Designing a minibinder against a bacterial hemerythrin-like protein

Our target is a bacterial hemerythrin-like domain-containing protein.

Target sequence: MRPASHPAQPAPAGDAADPGRRRWVGRAAFVGLATAMPLAALADDAKSTDVLAVEDLMREHGVLRRALLVYAQAAGQLKRGLAIPADALHRAAELFRRFGEDYHERSLEEQHVFPAVLAAGGEPAAICRTLATQHRRGRQITDYVLAASAGTGIGRSRMDPLAGVLDGMVRMYQHHTAIEDTVVFPAWKRTLTPARYSALSEQFEALEKHMFGHDGFEDAVRRIGTVEQAFGLADLATLTAAPPPVSPGR

Starting binder: NIPNVRAVLEFAEDKLDEYRSDYNAEYAAKGPDDPKTIHLAEWITGMEKTYAKFMPILDALLA

Every structure and outcome here is a prediction, with no affinity measurement behind it.

1. We begin with Phe11His and Lys36Glu. In the starting design, our baseline, the binder's Phe11 nestles among Glu110, Phe114, Pro115, Leu118 and Ala132 of the target, while its Lys36 sits near the target's like-charged Arg97. The candidate ranks far lower. The binder adopts a different pose, and neither new residue keeps a lasting hold on the target. Polar histidine probably suits that largely greasy patch poorly, though we cannot separate the two edits.

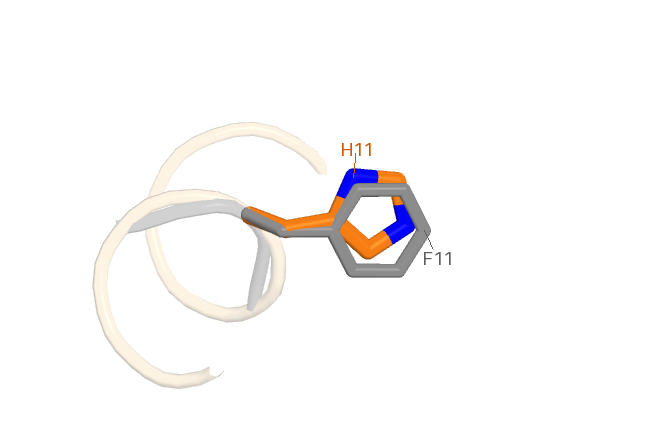
Phe11His, with the old binder overlaid on the new pose, the old side chain gray and the new one orange; target residues, blue in these close-ups, are too distant to appear. These views use one predicted model apiece and draw its polar contacts as dashes; some don't hold up in repeat predictions, and the text doesn't count them.

2. Now take Asn4Met with Phe11Gly. The binder's Asn4 rests against the target's Ala119 and hydrogen-bonds to its backbone, and Phe11 covers the patch we just met. By the model, this candidate is far less likely to bind. Again the binder sits differently, with both positions disengaged. Methionine lacks asparagine's amide and glycine has no side chain to bury, so either loss could be responsible.

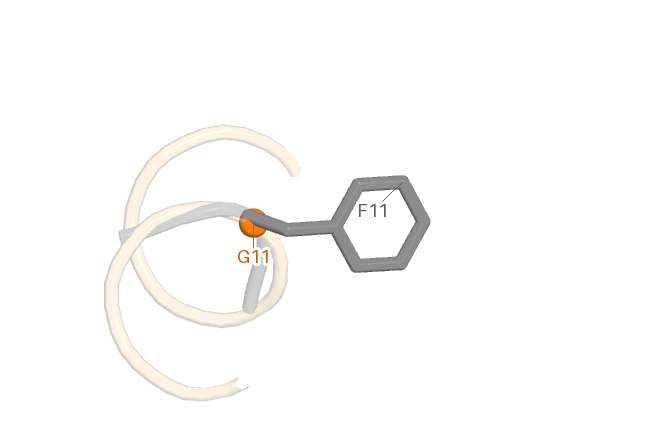
Phe11Gly, with the old binder overlaid on the new pose and no target residue near enough to draw.

3. Next come Lys15Ala and Pro56Ala. The binder's Lys15 forms a salt bridge with the target's Glu110, whereas Pro56, in the second helix, has no regular partner on the target. The candidate ranks higher and becomes the baseline. Neither alanine engages the target, but the binder resettles so that its Glu18 lies against the target's Arg136 and pairs with Arg139, despite also nearing Glu110. Those contacts may outweigh the lost bridge, or replacing proline may steady the helix; the credit stays with the pair.

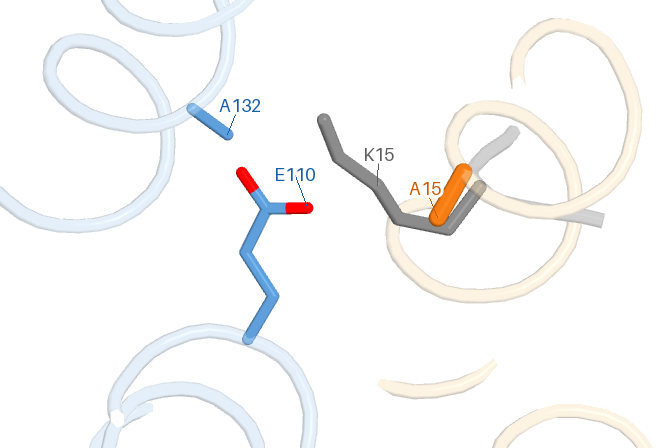
Lys15Ala, shown with the target's Glu110 and Ala132.

4. Here the edits are Asp14Phe and His39Asp. The binder's Asp14 only brushes the target's Arg136, and His39 leans on the target's Met211. The modelled interaction gets weaker. Phe14 finds no partner, and Asp39 merely grazes Arg106 and Met211. As the binder moves, its Glu18 trades salt bridges to the target's Arg106 and Arg139 for one to Arg136. A short, charged aspartate is plausibly a poor neighbour for methionine, but either edit could cause the decline.

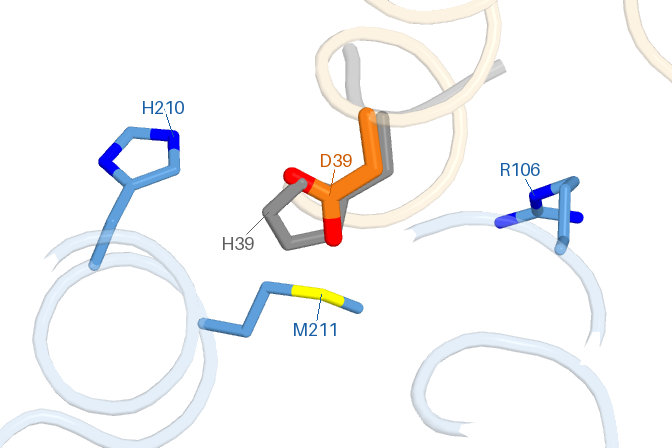
His39Asp, shown with the target's Arg106, His210 and Met211.

5. Phe11Val, on its own, changes the binder residue that spans the target's patch from Glu110 across Phe114, Pro115 and Leu118 to Ala132. It is predicted to be severely damaging. The binder slips, and valine reaches only Leu118. Being hydrophobic is evidently not enough here: this short, branched side chain probably leaves much of the patch uncovered.

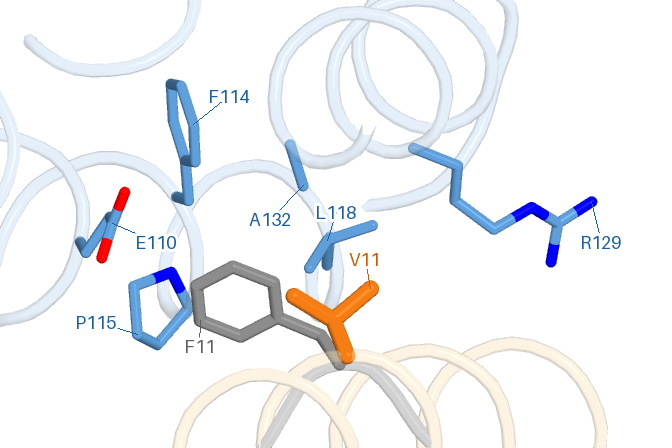
Phe11Val amid the target's Glu110, Phe114, Pro115, Leu118, Arg129 and Ala132.

6. We turn to Glu18Leu and Leu40Ser. The binder's Glu18 bridges to the target's Arg106 and Arg139 and lies along Arg136, while Leu40 just skims Arg106. This candidate ranks far below the baseline. Leu18 still meets Arg136, but the salt bridges are gone, Ser40 is out of contact, and the binder's Lys36 leaves the target's Asp102. Removing an acid from a cluster of arginines is the likelier cause, although the serine may contribute.

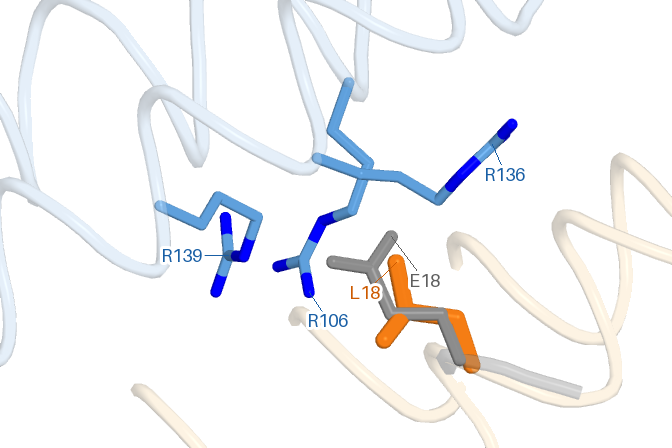
Glu18Leu beside the target's Arg106, Arg136 and Arg139.

7. Asn4Leu replaces the binder's amide that hydrogen-bonds to the backbone of the target's Ala119. The modelled interaction becomes much weaker. Leucine lies against the target's Gly121 instead, and in the altered pose the binder's Glu18 loses its bridge to Arg139. Leucine is about the size of asparagine but cannot make that hydrogen bond, which suggests the bond helps position this end of the binder.

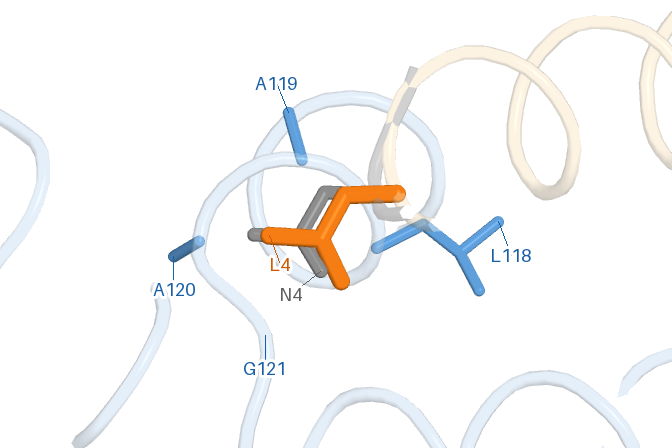
Asn4Leu beside the target's Leu118, Ala119, Ala120 and Gly121.

8. With Glu42Met, we change a residue of the binder's second helix that touches and hydrogen-bonds to the target's His210. The edit is predicted to be tolerated, with no real gain, so the baseline stays. Methionine makes only glancing contact with His210, and the binder's Trp43 comes away from the target's Met211. Unlike the bond at Asn4, this one appears dispensable.

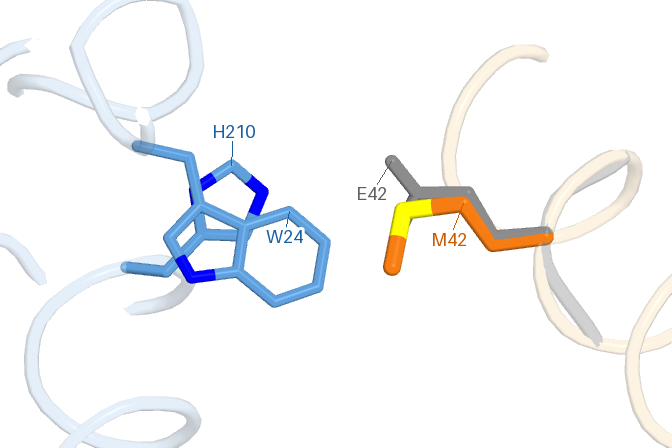
Glu42Met, with the old binder overlaid on the new pose, shown with the target's Trp24 and His210.

9. Phe11Leu puts an aliphatic side chain where the binder's ring meets the target's Phe114, Pro115, Leu118 and their neighbours. The candidate is much less likely to bind, by the model. Leucine retains Phe114 and Leu118 but gives up Glu110, Pro115 and Ala132, and the binder moves. As with valine, a branched side chain may lack the reach or shape for this surface.

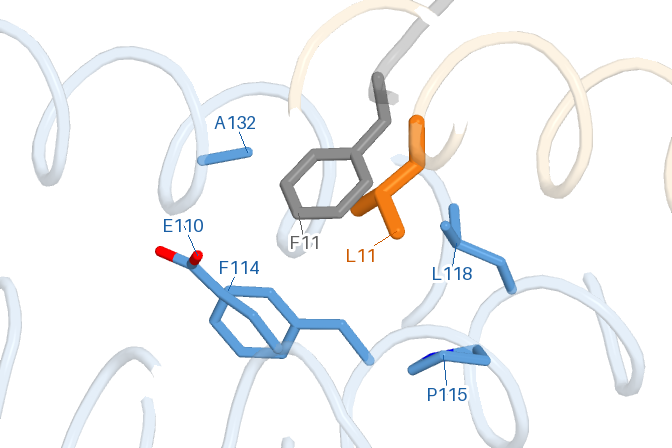
Phe11Leu amid the target's Glu110, Phe114, Pro115, Leu118 and Ala132.

10. Tyr27Lys alters a position in the binder's first helix that makes no consistent contact with the target. It is predicted to be advantageous, and we carry it forward as the baseline. The pose adjusts, yet lysine does not engage the target either, so the contacts offer no explanation. An effect on the binder's own helix or surface charge is possible.

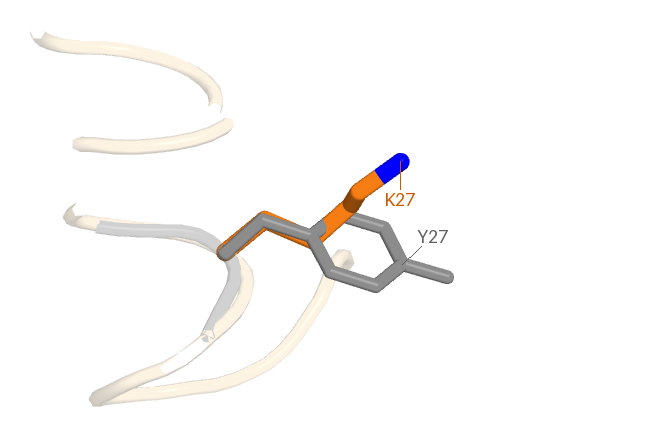
Tyr27Lys, with no target residue close enough to be drawn.

11. Consider Val8Phe. The binder's Val8 fits against the target's Leu118 and Ala119. The modelled interaction gets far weaker. The new ring touches Pro115 and Leu118 but loses Ala119, and farther along the helix, Glu18 parts from the target's Arg136. This spot probably needs a compact side chain, with a ring too bulky to sit as valine does.

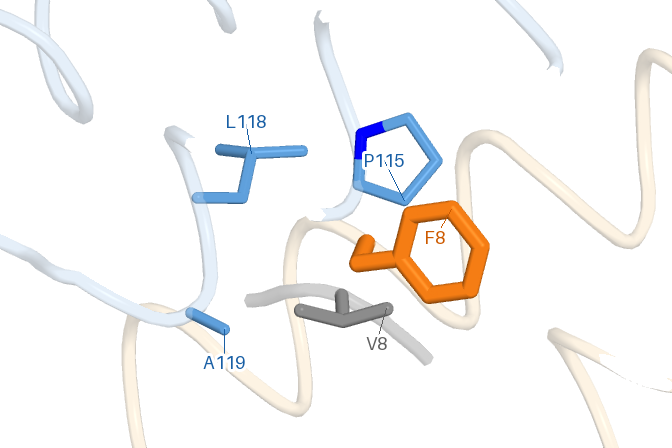
Val8Phe beside the target's Pro115, Leu118 and Ala119.

12. Ala52Lys changes a residue in the binder's second helix that stays clear of the target. The candidate ranks about level with the baseline, which we keep. Lysine also stays clear, and the interface is unchanged. Set beside Tyr27Lys, this suggests that adding positive charge away from the interface is no general recipe for improvement.

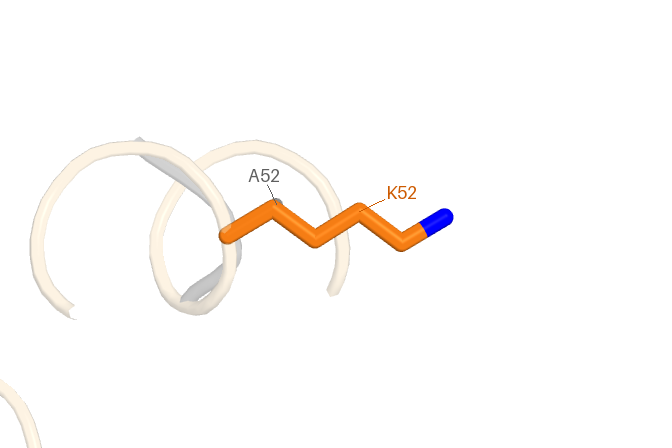
Ala52Lys, with no target residue within drawing range.

13. Now we pair Phe11Tyr with Gly46Ser. The binder's Phe11 occupies its patch around the target's Phe114, and Gly46 lightly touches the target's Gln111. Together they are predicted to be tolerated, and the baseline stands. Tyrosine keeps the ring's contacts and adds a hydrogen bond to the backbone of Glu110. The binder's Ser46 and Tyr19 both hydrogen-bond to Gln111, while its Trp43 lets go of that residue, so gains and losses may cancel.

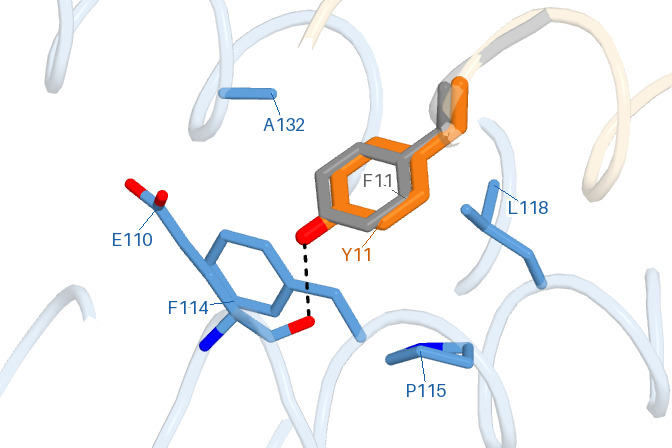
Phe11Tyr, from the candidate with Gly46Ser, amid the target's Glu110, Phe114, Pro115, Leu118 and Ala132.

14. Phe11Tyr alone tests the same ring position, between the target's Glu110 and Leu118, with Gly46 intact. The modelled interaction is essentially unchanged, as is our baseline. Tyrosine again covers the patch and bonds to the Glu110 backbone. That bond brings no evident benefit, perhaps because the hydroxyl must give up water to form it. The comparison also ties the reshuffling around Gln111 to Gly46Ser.

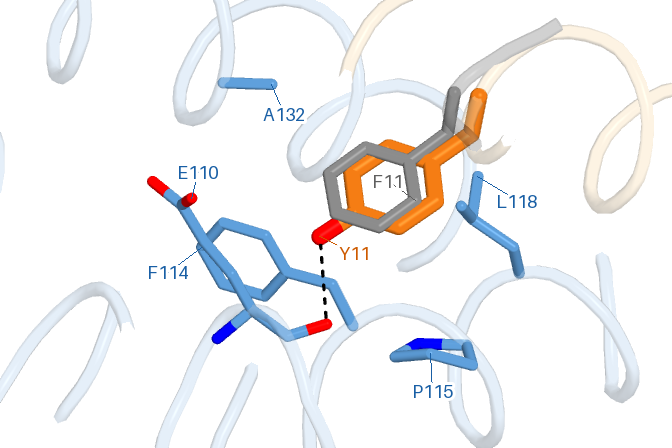
Phe11Tyr alone, shown with the target's Glu110, Phe114, Pro115, Leu118 and Ala132.

15. Next are Tyr19Lys and Lys36Asn. The binder's Tyr19 lies against the target's Arg106 and hydrogen-bonds to Glu110; its Lys36, though near Arg97, forms a salt bridge with the target's Asp102. The candidate ranks lower. Lys19 stays against Arg106 and bridges to Glu110, and Asn36 hydrogen-bonds to Arg106. However, the Asp102 bridge disappears, and the binder's Glu18 and Phe11 lose Arg106 and Ala132, respectively. The new bonds apparently fail to repay those losses, and neither edit can be singled out.

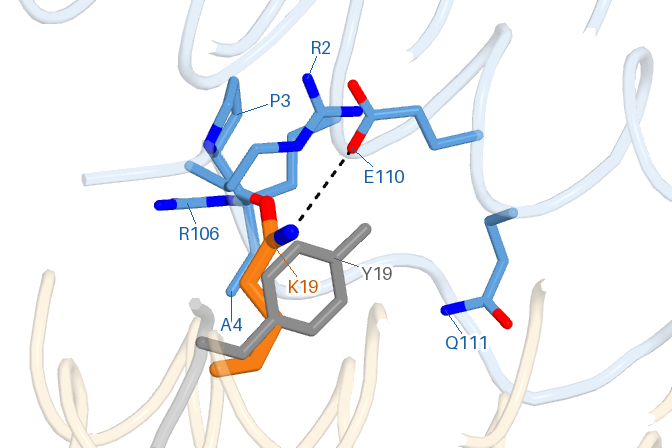
Tyr19Lys, with the target's Arg106, Glu110 and Gln111 among the residues drawn.

16. Asp14Asn removes the charge from a binder residue that only grazes the target's Arg136. By the model, binding is about as likely as before, and the baseline remains. Asparagine grazes the same arginine, while the binder's Glu18 eases away from the target's Glu110. So marginal a contact probably gains little from being charged.

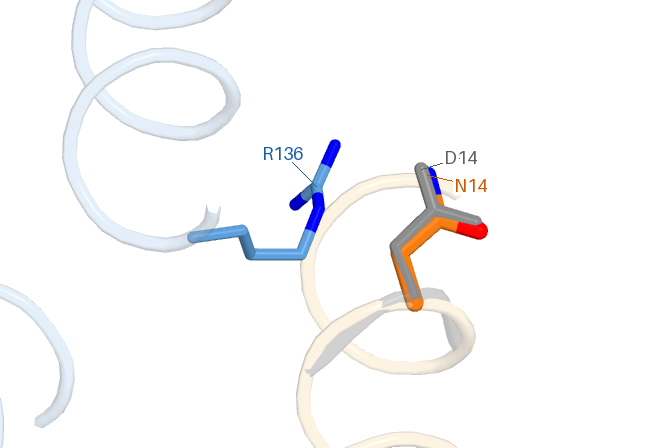
Asp14Asn beside the target's Arg136.

17. Phe11Tyr returns, this time with Pro35Lys. The binder's Phe11 rests in the patch around the target's Phe114, while Pro35 has no stable contact. The ranking hardly moves, and we keep the baseline. Tyrosine behaves as before, Lys35 finds no partner, and the binder's Trp43 loses the target's Met211. Since tyrosine alone is neutral, the lysine appears neutral too.

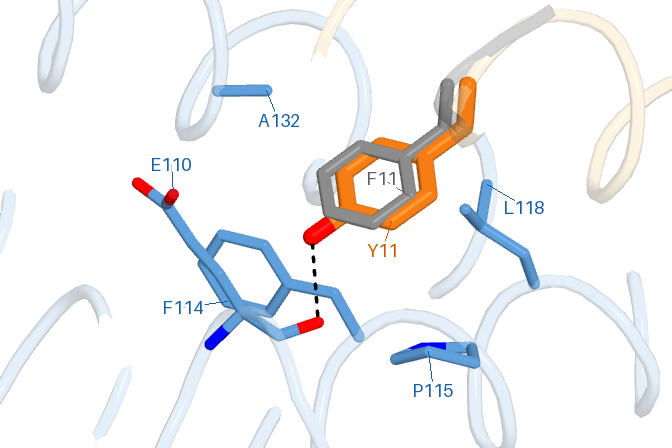
Phe11Tyr, from the candidate with Pro35Lys, among the target's Glu110, Phe114, Pro115, Leu118 and Ala132.

18. Phe11Met and Pro35Leu change those same binder positions, the ring on the target's hydrophobic patch and the proline outside the interface. The pair is predicted to be tolerated, without displacing the baseline. Methionine touches just Pro115 and Leu118, and Leu35 does not engage the target. The contacts do not explain why this fares so much better than leucine at position 11. Methionine's longer, flexible chain may fit more easily, though Pro35Leu and the newer baseline cloud the comparison.

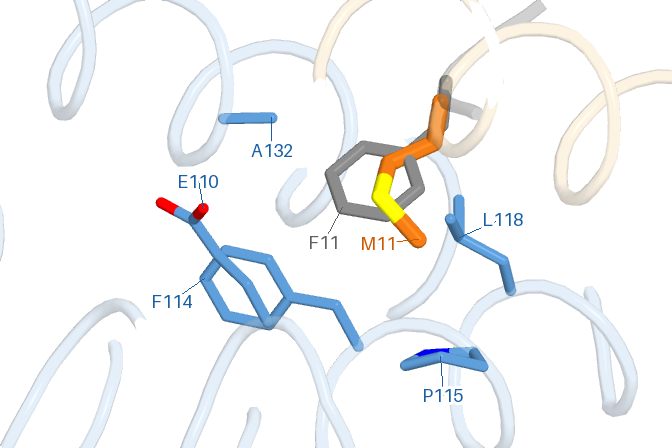
Phe11Met amid the target's Glu110, Phe114, Pro115, Leu118 and Ala132.

The best design overall is candidate 10, carrying Lys15Ala, Pro56Ala and Tyr27Lys. It ranks far higher than the start, and its interface is predicted with confidence.

Final binder: NIPNVRAVLEFAEDALDEYRSDYNAEKAAKGPDDPKTIHLAEWITGMEKTYAKFMAILDALLA

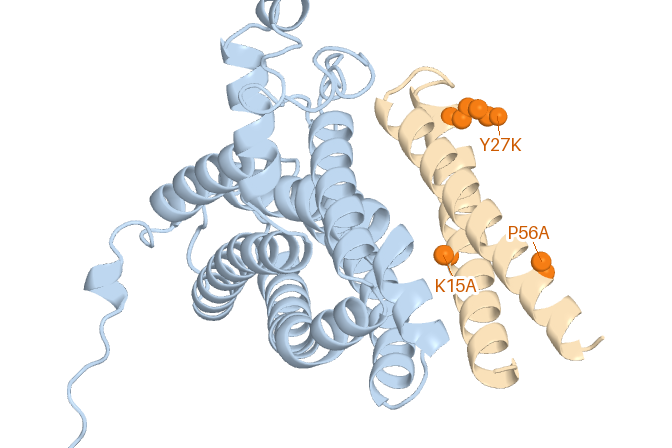
The whole final complex, with the target pale blue, the binder pale orange and the side chains that differ from the start as orange spheres.

So what does this target want? The predictions favor a large, mostly nonpolar side chain at binder position 11, over the target's Pro115 and Leu118. Phenylalanine and tyrosine serve equally, and methionine passes in one paired test. Nearby, they favor a compact valine at position 8 and an asparagine at position 4 that bonds to the backbone of the target's Ala119.

On the charged side, they favor an acid at binder position 18, facing the target's Arg106 and Arg139, and keeping Tyr19, Lys36 and His39, although all that evidence comes from paired edits. The binder's Asp22, Trp43, Met47, Thr50 and Phe54 also line the interface but remain untested. Positions 14, 35, 42, 46 and 52 allow some change.

The predictions argue against valine or leucine at position 11, and probably histidine or glycine, against a bulky ring at 8, and against a hydrophobic replacement at 4. Extra hydrogen bonds bring no automatic reward: the predicted gains here come from residues that do not themselves hold the target, with the anchoring side chains left in place.